The target is an archaeal nucleotidyltransferase family protein.

Target sequence: MMYYGRVLGELNRRKVRYLVAGGIAVNLYGVPRATADLDLLLQPGARNLEKFLGAMRRLGYRPRVPVTFEDITVENLERWKKEKNMKAFSFKNPRVPYEEVDLILDHPLDFGKAYARREVVRAGRITIPLVSLRDLMKLKEHSGRLQDLSDLEALRKVERMRRMAE

Starting minibinder sequence: SMNDLLAEVREEFVKAMPSKNEKQFEEKLEKKHEELKDSLSEKEVFFLDIFKTALYIIYLQMIQ

Predicted starting complex, target first:
């Protein structure tokens, strides 16, 4: 069973619309990269957010910042993104140290189109909706941190190798 | 660095990939993991476990 298996299983059971991105997605494309967080894109909208929060609550993940689950609304996430320059909203679970679930708030993708392009990966009984290679590279270009630029270079190599294998 | 260590693990994965025996493949990755585990911090073992699991998932996709 992979780390985050309970999270991914619960998100799927509740029919949450999401995409796996970040360092775990980089690893799933074969790039060696130290990473610990589960980084997610969510479909915009209150209903999908409520399903996601239900999963977090059920599994014992709590907001890392001192707010209640009731405070986590579409309006408040947008306000925190704009007013506090919040790039991601994070959850921790005291029973599973080193795990952190991050909602990516600041990204350039249209979720609907990115979801249609997704790569679906199976890990035993768990289905992983993975951002496409191209969309992952776009996320790394947008964020522009040193690790993201390093990831981007490695992902470009993966893309070239995939084209040669076609 | 930890990324360099993970790159070494990936090299072992590549060497093991021609094996069509899933159990044998898994055993080779577990052997490498056990060789490294005692020299790593708890957080570094967590990084290793995530990447090793990702490699195993990739392998399963390839043999289908």
């Amino acid at each position: 069973m992979m780390y985050y298996g309970r999270v991914l299983g619960e998100l799927n059971r509740r029919k949450v619309r999401y995409l796996v991105a970040g360092g775990i997605a980089v690893n799933l494309y074969g790039v060696p990269r130290a990473t610990a967080d589960l980084d997610l894109l969510l479909q915009p909208g209150a209903r999908n957010l409520e399903k996601f929060l239900g999963a977090m609550r059920r599994l014992g993940y709590r907001p890392r910042v001192p707010v209640t689950f009731e405070d986590i609304t579409v309006e408040n996430l947008e306000r925190w993104k704009k007013e506090k320059n919040m790039k991601a909203f994070s959850f921790k679970n005291p029973r599973v140290p080193y795990e952190e679930v991050d909602l990516i708030l600041d990204h350039p993708l249209d979720f609907g189109k990115a979801y249609a392009r997704r790569e679906v990966v199976r890990a035993g009984r768990i289905t992983i909706p993975l951002v496409s290679l191209r969309d992952l590279m776009k996320l790394k270009e947008h964020s522009g941190r040193l690790q993201d630029l390093s990831d981007l270079e490695a992902l470009r190599k993966v893309e070239r190798m995939r084209r040669m294998a076609e | 660095s930890m990324n360099d260590l993970l790159a070494e693990v990936r090299e072992e994965f590549v060497k093991a990939m021609p094996s069509k025996n899933e159990k044998q493949f898994e055993e080779k990755l577990e052997k490498k993991h056990e060789e490294l585990k005692d020299s790593l911090s708890e957080k570094e073992v967590f990084f290793l476990d995530i990447f090793k699991t990702a490699l195993y998932i990739i392998y399963l996709q390839m043999i289908q």

All structures and effects described here come from computational prediction, and none rests on a binding measurement.

Variant 1, M2->Q + E42->D + K43->R + F51->L, is expected to reduce affinity greatly relative to the starting design. In that design, binder M2 in helix 1 touches target A34. In helix 3, binder E42 and K43 lie against target Y98, with E42 hydrogen bonded to it, and binder F51 covers target N27, V31 and P32. The variant cannot be placed reliably on the target, so its new contacts are unknown. A shorter acid might fall short of Y98, and leucine offers less surface than phenylalanine, but the loss cannot be assigned to any one change. The starting design remains the running best.

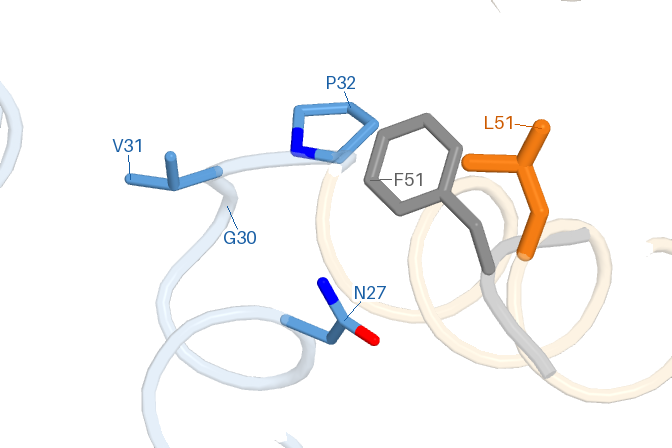
The F51->L change beside target N27, G30, V31 and P32, with the old side chain in gray, the new one in orange and target residues in blue. In every panel, a dashed line is a polar contact in that particular model; only those that persist from model to model count as bonds in the text.

Variant 2 carries R10->A + A54->S + I57->F + L60->Q, and a large reduction in affinity is expected. Binder R10 normally hydrogen bonds to the backbone of target G30 and rests against P32. Binder A54 sits against target N27 and L28, and I57 against L28 and A123, while L60 has no consistent partner. The prediction again finds no dependable binding arrangement. Alanine cannot supply the side-chain bond to G30, and a hydroxyl and an aromatic ring may fit poorly around L28, although these explanations cannot be separated. The variant is dropped.

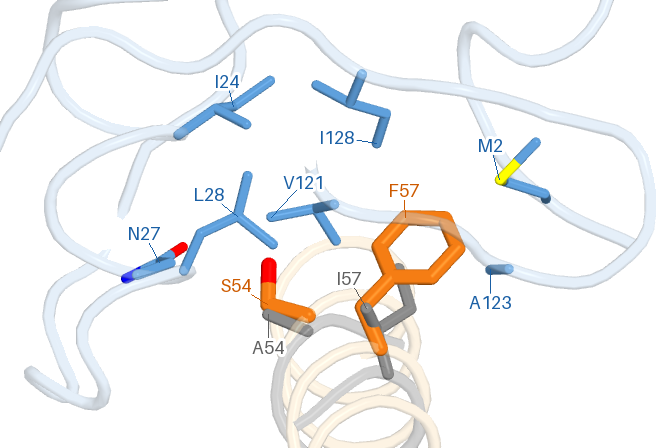
The I57->F and A54->S changes near target I24, N27, L28 and A123.

With F47->Y + I50->V, variant 3 is expected to leave affinity about the same. Binder Y47 meets the same target loop residues as the phenylalanine did, A34, T35 and A36, and its added hydroxyl finds no hydrogen bond to the target. The shorter V50 keeps target Y3 but exchanges T35 and A36 for I24. Both changes largely preserve side-chain character, which may explain why this part of helix 3 accepts them. Neither is carried forward.

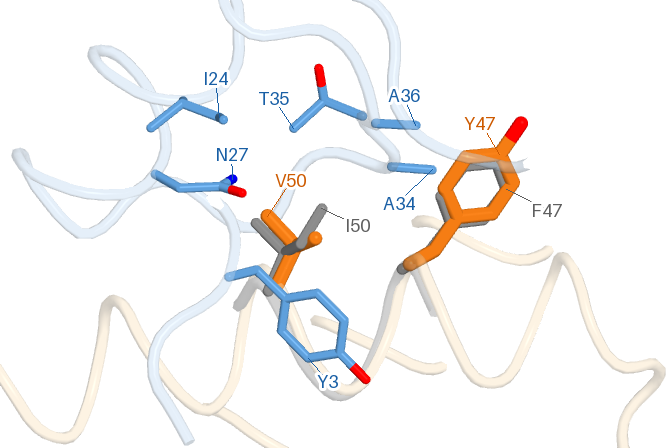
The I50->V and F47->Y changes with target Y3, I24, A34, T35 and A36.

Variant 4, F47->E + F51->L + A54->V + Q61->A, is expected to reduce affinity sharply. The original residues line much of helix 3: F47 meets target A34 to A36, F51 meets N27, V31 and P32, and A54 meets N27 and L28. Near the end of the helix, binder Q61 touches target V121 and hydrogen bonds to the backbone of R122. No trustworthy model of the new complex emerges. The set removes aromatic surface, enlarges a small interface residue and deletes a hydrogen-bonding group all at once, so the cause is unresolved and the starting design stands.

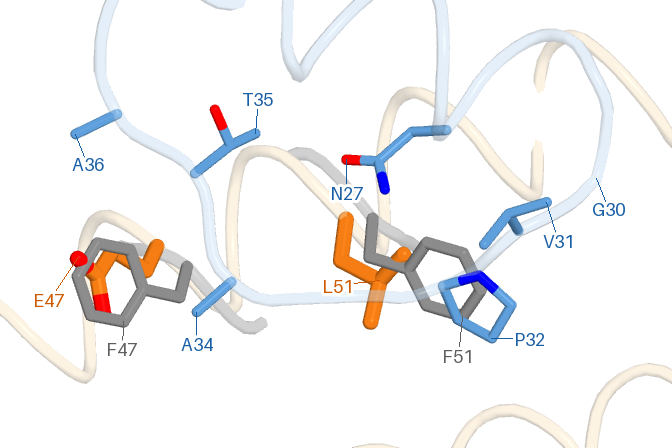
The F51->L and F47->E changes beside target N27, V31, P32 and A34 to A36.

Variant 5 makes the single change H33->R and is expected to enhance affinity. Binder position 33 lies in helix 2, and neither histidine nor arginine keeps up a contact with the target there. The contacts therefore do not explain the gain. Arginine favors helices more than histidine does, so an effect on the binder's own fold is conceivable. This variant becomes the running best.

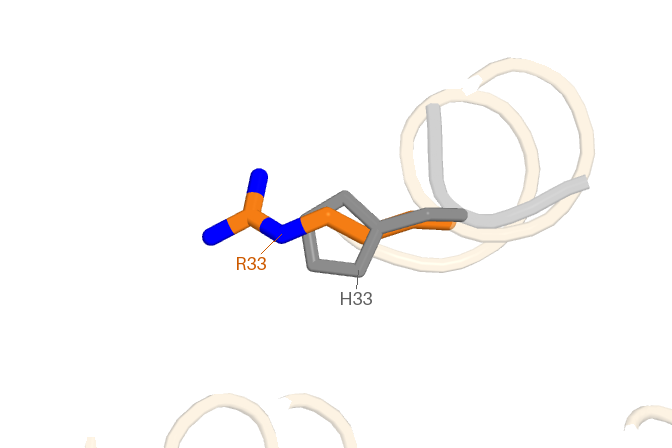
The H33->R change, with no target residue close enough to be drawn.

For variant 6, A54->F, the expectation is reduced affinity. Binder A54 fits against target N27 and L28, whereas the phenylalanine keeps L28, reaches I24 and loses N27. Binder F51, one helical turn away, also loses its contact with target V31. The ring probably takes up more room than the site offers and disturbs the seating of helix 3 against the target helix. Alanine is retained.

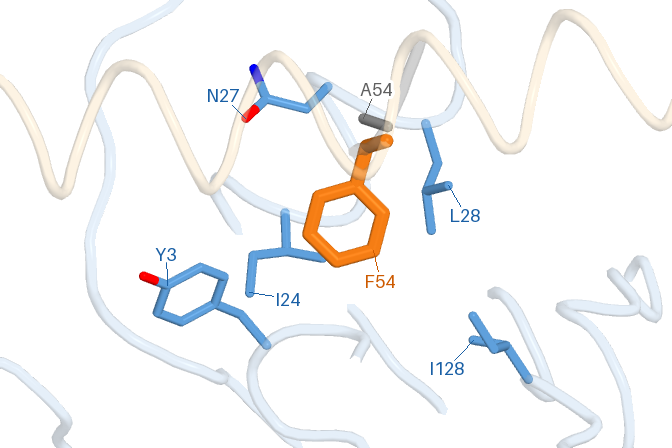
The A54->F change among target Y3, I24, N27, L28 and I128.

Variant 7 combines N3->D + A54->S + I57->G + Q61->R and is expected to reduce affinity by a wide margin. In the running best, binder N3 hydrogen bonds to the backbone of target A34, and A54 touches N27 and L28. Binder I57 sits among target M2, L28 and A123, and Q61 engages V121 and the R122 backbone. The variant's position on the target is too uncertain for contacts to be read. Glycine removes a hydrophobic side chain and tends to destabilize helices, and aspartate lacks the amide donor of asparagine. Either could contribute, as could the other changes, and none is kept.

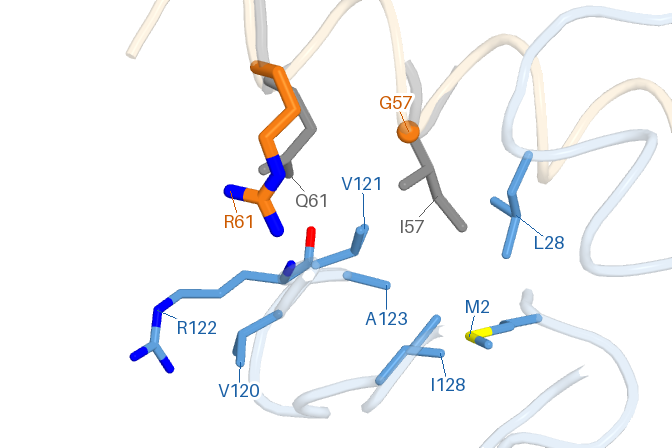
The Q61->R and I57->G changes near target M2, L28, V121, R122 and A123, with the variant laid onto the earlier design's pose.

Variant 8, M2->K + D49->Y + I58->G + Q61->W, is expected to reduce affinity substantially. Before the changes, binder M2 touches target A34, D49 touches Y3, I58 touches L28, and Q61 holds its backbone bond to R122. The model cannot settle on a bound arrangement afterward. Bulky aromatics in place of compact polar residues might crowd the interface, and glycine might loosen helix 3, but their individual effects are unknown. The running best is unchanged.

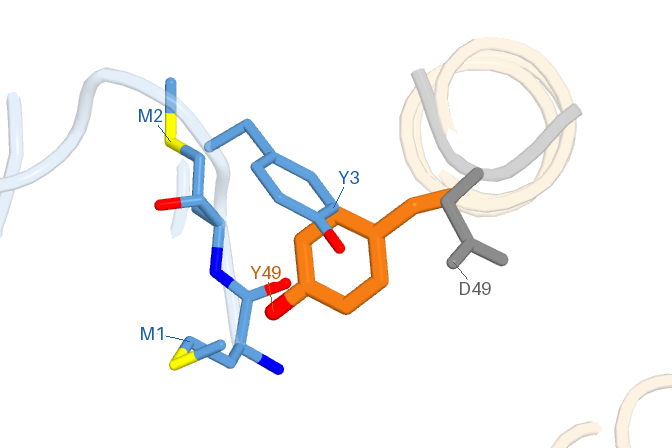
The D49->Y change beside target M1, M2 and Y3, with the variant laid onto the earlier design's pose.

Variant 9, I58->R, is expected to enhance affinity. Binder I58 touches only target L28. The arginine lies along L28, Y29 and G30 and hydrogen bonds to the backbone of L28 and Y29. Backbone carbonyls near the end of a helix are often free to accept hydrogen bonds, which would suit a long side chain with a nonpolar stem and a donor-rich tip. Some contacts disappear elsewhere: binder I50 with target Y3, F51 with V31, and the Q61 bond to R122. The new interactions apparently outweigh these losses, and R58 joins R33 in the running best.

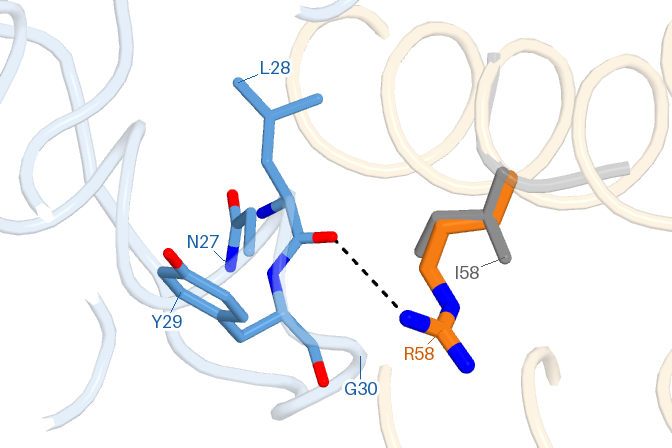
The I58->R change alongside target N27, L28, Y29 and G30.

In variant 10, R10->Q + K52->L is expected to enhance affinity over that design. Binder Q10 preserves both roles of the arginine, the bond to the target G30 backbone and the contact with P32, so a neutral amide seems sufficient here. Binder position 52 has no lasting target contact as either lysine or leucine. Elsewhere, binder I50 moves from target T35 and A36 to Y3 and Y4, Q61 regains its bond to R122, and L6 loses P32. This slight reseating may underlie the gain, but neither change can be credited alone. Both enter the running best.

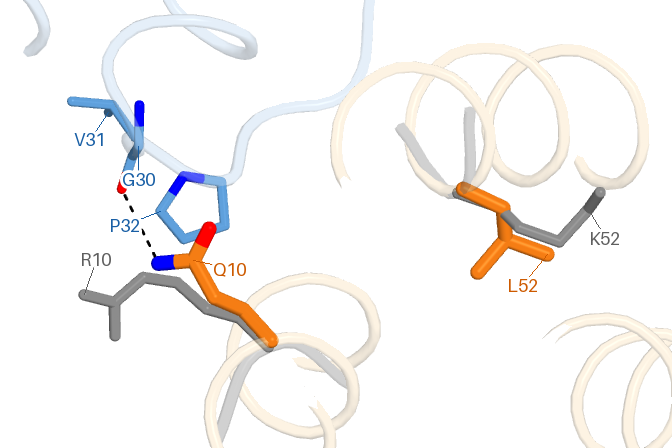
The R10->Q and K52->L changes, with target G30, V31 and P32.

Variant 11 introduces F46->H, with little or no change in affinity expected. Binder F46 lies among target Y3, A36, Y98 and E99. Histidine retains A36 and Y98, gives up Y3 and E99, and adds a hydrogen bond to the Y98 backbone. Binder I57 and L60 also pick up target M2 and A123, respectively. The polar bond and these distant contacts may offset the smaller ring's reduced coverage. F46 stays in place.

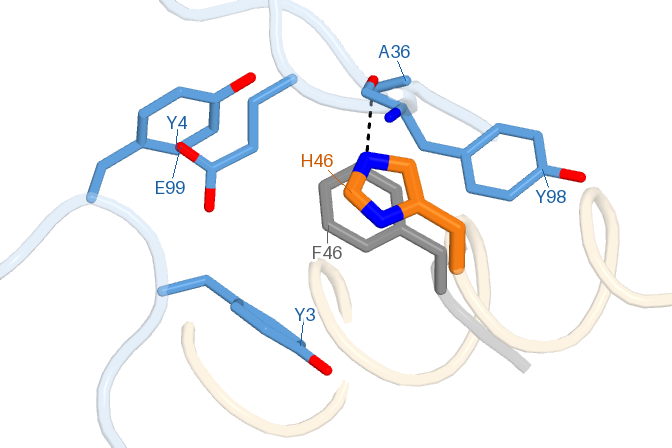
The F46->H change amid target Y3, Y4, A36, Y98 and E99.

Variant 12, R58->F + Q61->G, is expected to reduce affinity. In the current running best, binder R58 touches target L28 and G30, although its earlier backbone bonds are no longer seen. Phenylalanine keeps G30 but trades L28 for Y29. Glycine at binder position 61 loses both the V121 contact and the R122 backbone bond. The end of helix 3 thus appears less firmly attached, though the share of each change is unknown. The pair is set aside.

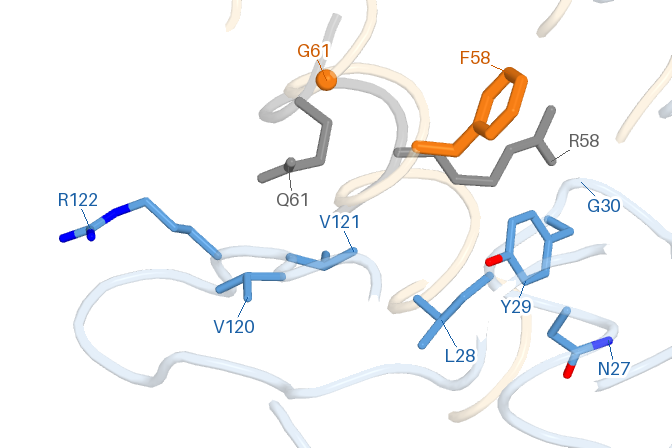
The R58->F and Q61->G changes near target L28, Y29, G30, V121 and R122.

Variant 13 applies N3->Y + E42->W + K43->L + Q61->F, and a steep reduction in affinity is expected. Binder N3 had touched target R33 and bonded to the A34 backbone, E42 and K43 had flanked Y98, and Q61 had engaged V121 and R122. No credible complex is predicted for the variant. Replacing polar residues with large or hydrophobic ones could disrupt the hydrogen bonds to target A34, Y98 and R122 together, but which matters most cannot be determined. The changes are not adopted.

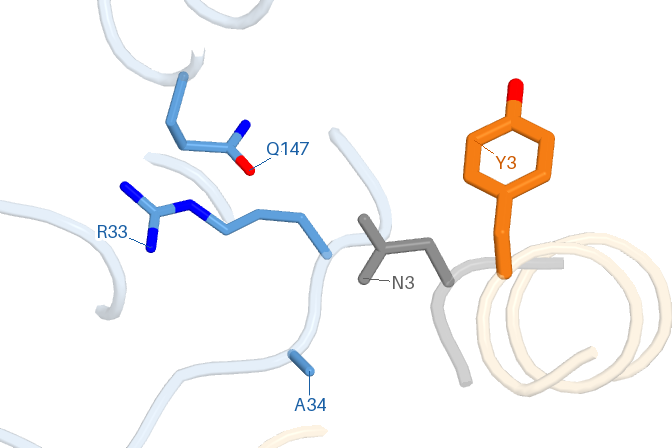
The N3->Y change beside target R33, A34 and Q147, with the variant laid onto the earlier design's pose.

Variant 14 contains I50->V alone and is expected to keep affinity roughly level. Binder I50 now touches target Y3, Y4 and I24, while valine keeps I24 and exchanges the tyrosines for T35. Binder I57 gains target I128, and L60 gains A123. As in variant 3, either branched hydrophobic residue seems able to find partners at this site. The running best keeps isoleucine.

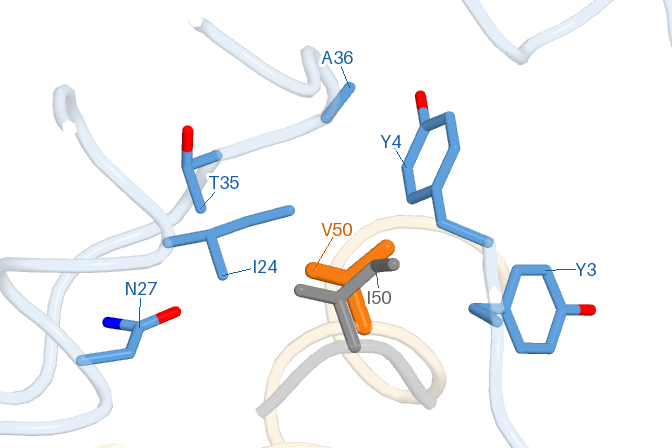
The I50->V change surrounded by target Y3, Y4, I24 and T35.

For variant 15, N3->L, no appreciable shift in affinity is expected. Binder L3 gives up the asparagine's contact with target R33 and its bond to the A34 backbone, and rests against P32 instead. Binder I57 also gains target M2. Nonpolar contact with the proline may compensate, which suggests that the hydrogen bond from position 3 is replaceable. N3 is retained.

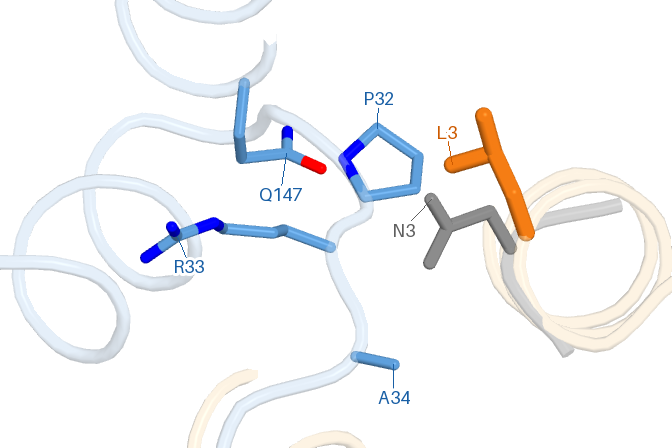
The N3->L change next to target P32, R33, A34 and Q147.

Variant 16, E8->D + F46->H, is expected to leave affinity essentially unchanged. Binder position 8 in helix 1 makes no regular target contact with either acid. Binder H46 again bonds to the target Y98 backbone, this time keeping Y3 along with A36 and Y98 and losing only E99. Binder I50 gains target T35, and T53 touches Y3 and bonds to its backbone. The added contacts bring no clear predicted benefit, consistent with the two rings being about equivalent at position 46. Neither change is kept.

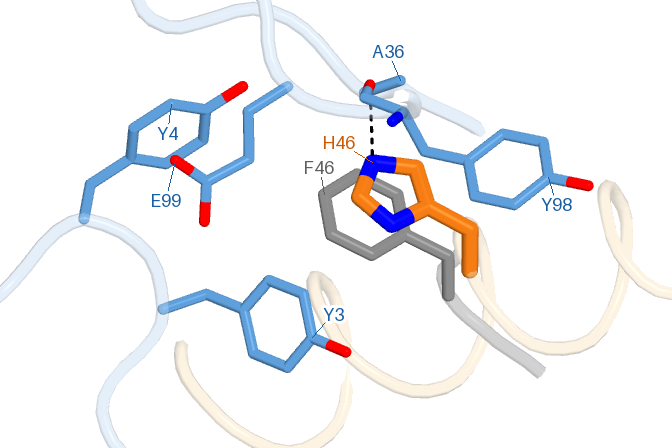
The F46->H change with target Y3, Y4, A36, Y98 and E99.

Variant 17 makes the reversion R33->H, and affinity is expected to stay much the same. Neither residue at this helix 2 position of the binder holds a contact with the target. The predicted advantage of arginine in variant 5 may therefore have depended on the earlier sequence, or may reflect variability in the prediction. R33 remains in the running best.

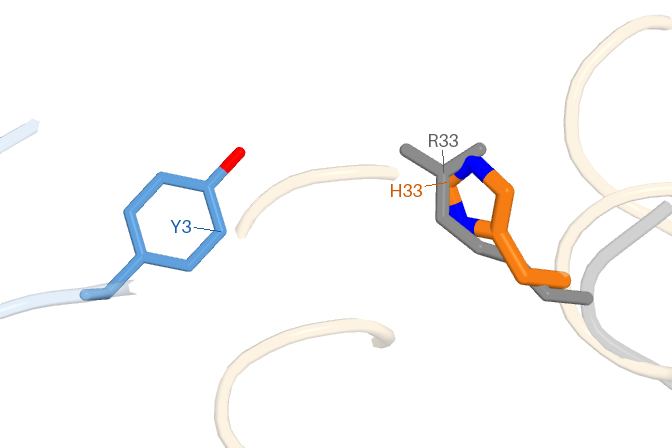
The R33->H change in the binder, with target Y3.

Variant 18, K20->A + F47->E + I50->V + M62->Y, is expected to enhance affinity. Binder positions 20, in a loop, and 62, in helix 3, have no persistent target contact before or after. Binder E47 keeps only target A34 from the phenylalanine's A34 to A36 patch, and V50 keeps I24 while losing Y3 and Y4. Meanwhile, binder F46 gains target Y4, and L60 gains A123. The changed residues touch less of the target, so their contacts do not account for the gain, and I50->V alone was neutral. The result does show that glutamate can be accommodated at position 47, despite its presence in variant 4. All four changes pass into the running best.

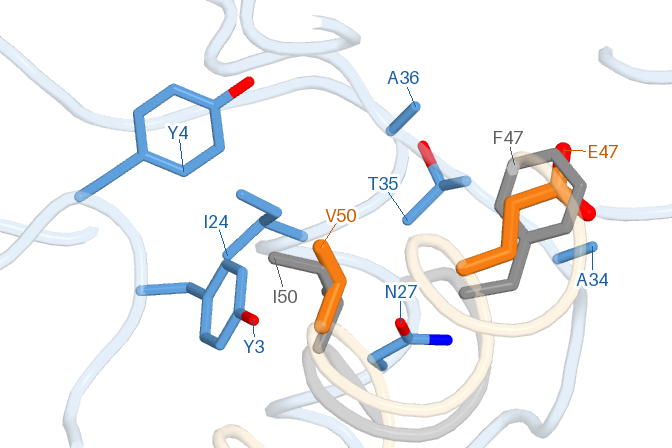
The I50->V and F47->E changes near target Y3, Y4, I24 and A34 to A36.

With D49->A, variant 19 is expected to have about the same affinity. Binder D49 touches target Y3 and hydrogen bonds to it, whereas alanine keeps only the nonpolar contact. Binder I57 gains target I128. The hydrogen bond appears to contribute little, perhaps because water competes for it or because alanine's preference for helices offsets its loss. D49 is retained.

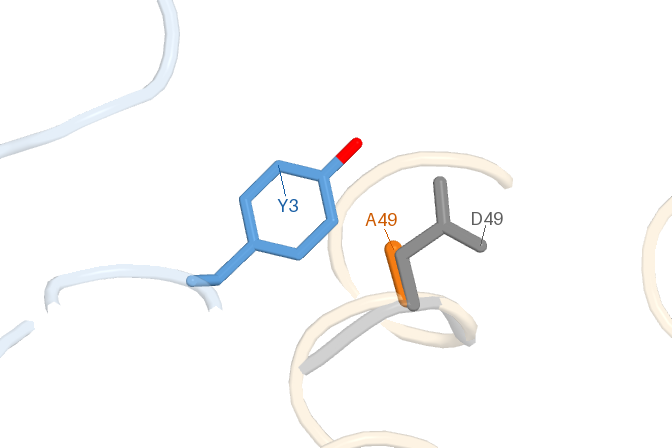
The D49->A change beside target Y3.

The best design overall is variant 18, which is expected to enhance affinity greatly over the starting design and has a confidently predicted interface. It carries R10->Q + K20->A + H33->R + F47->E + I50->V + K52->L + I58->R + M62->Y.

Final sequence: SMNDLLAEVQEEFVKAMPSANEKQFEEKLEKKREELKDSLSEKEVFELDVFLTALYIRYLQYIQ

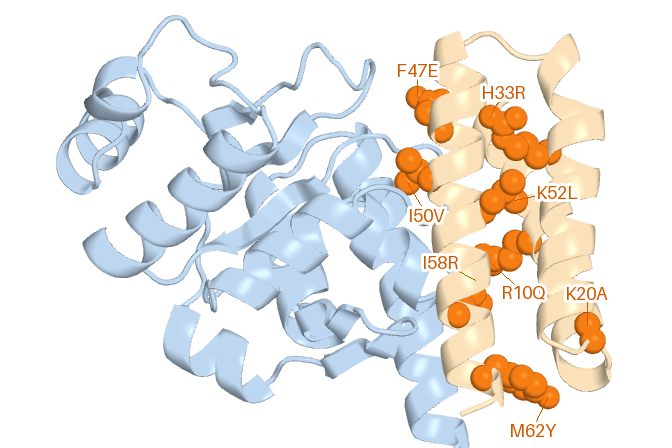
The whole final complex, with the target in pale blue, the binder in pale orange and side chains that differ from the start as orange spheres.

The predictions favor a binder that lays helix 3 across target I24, N27 and L28, with helix 1 following the G30 to A34 loop. The center of helix 3 suits nonpolar side chains of the right size: valine or isoleucine at binder position 50, F51 against target N27 and P32, a small A54 against N27, and I57 among target M2, L28 and A123. Arginine is favored over isoleucine at binder position 58, beside target L28, although its backbone bonds do not persist in the final model. Position 46 takes phenylalanine or histidine near target Y3, A36 and Y98.

Around this center, the favored design places polar side chains where they can hydrogen bond: binder Q10 to the target G30 backbone, E42 to Y98, and Q61 and Q64 to the R122 backbone. Binder positions 3, 47 and 49 are more permissive, and the benefit of changes away from the interface remains unexplained. The clearest feature to avoid is a bulky ring at position 54. The predictions also argue against glycine in helix 3 and against replacing F51, I57, Q61 or the residues flanking target Y98, although that evidence comes only from combined changes.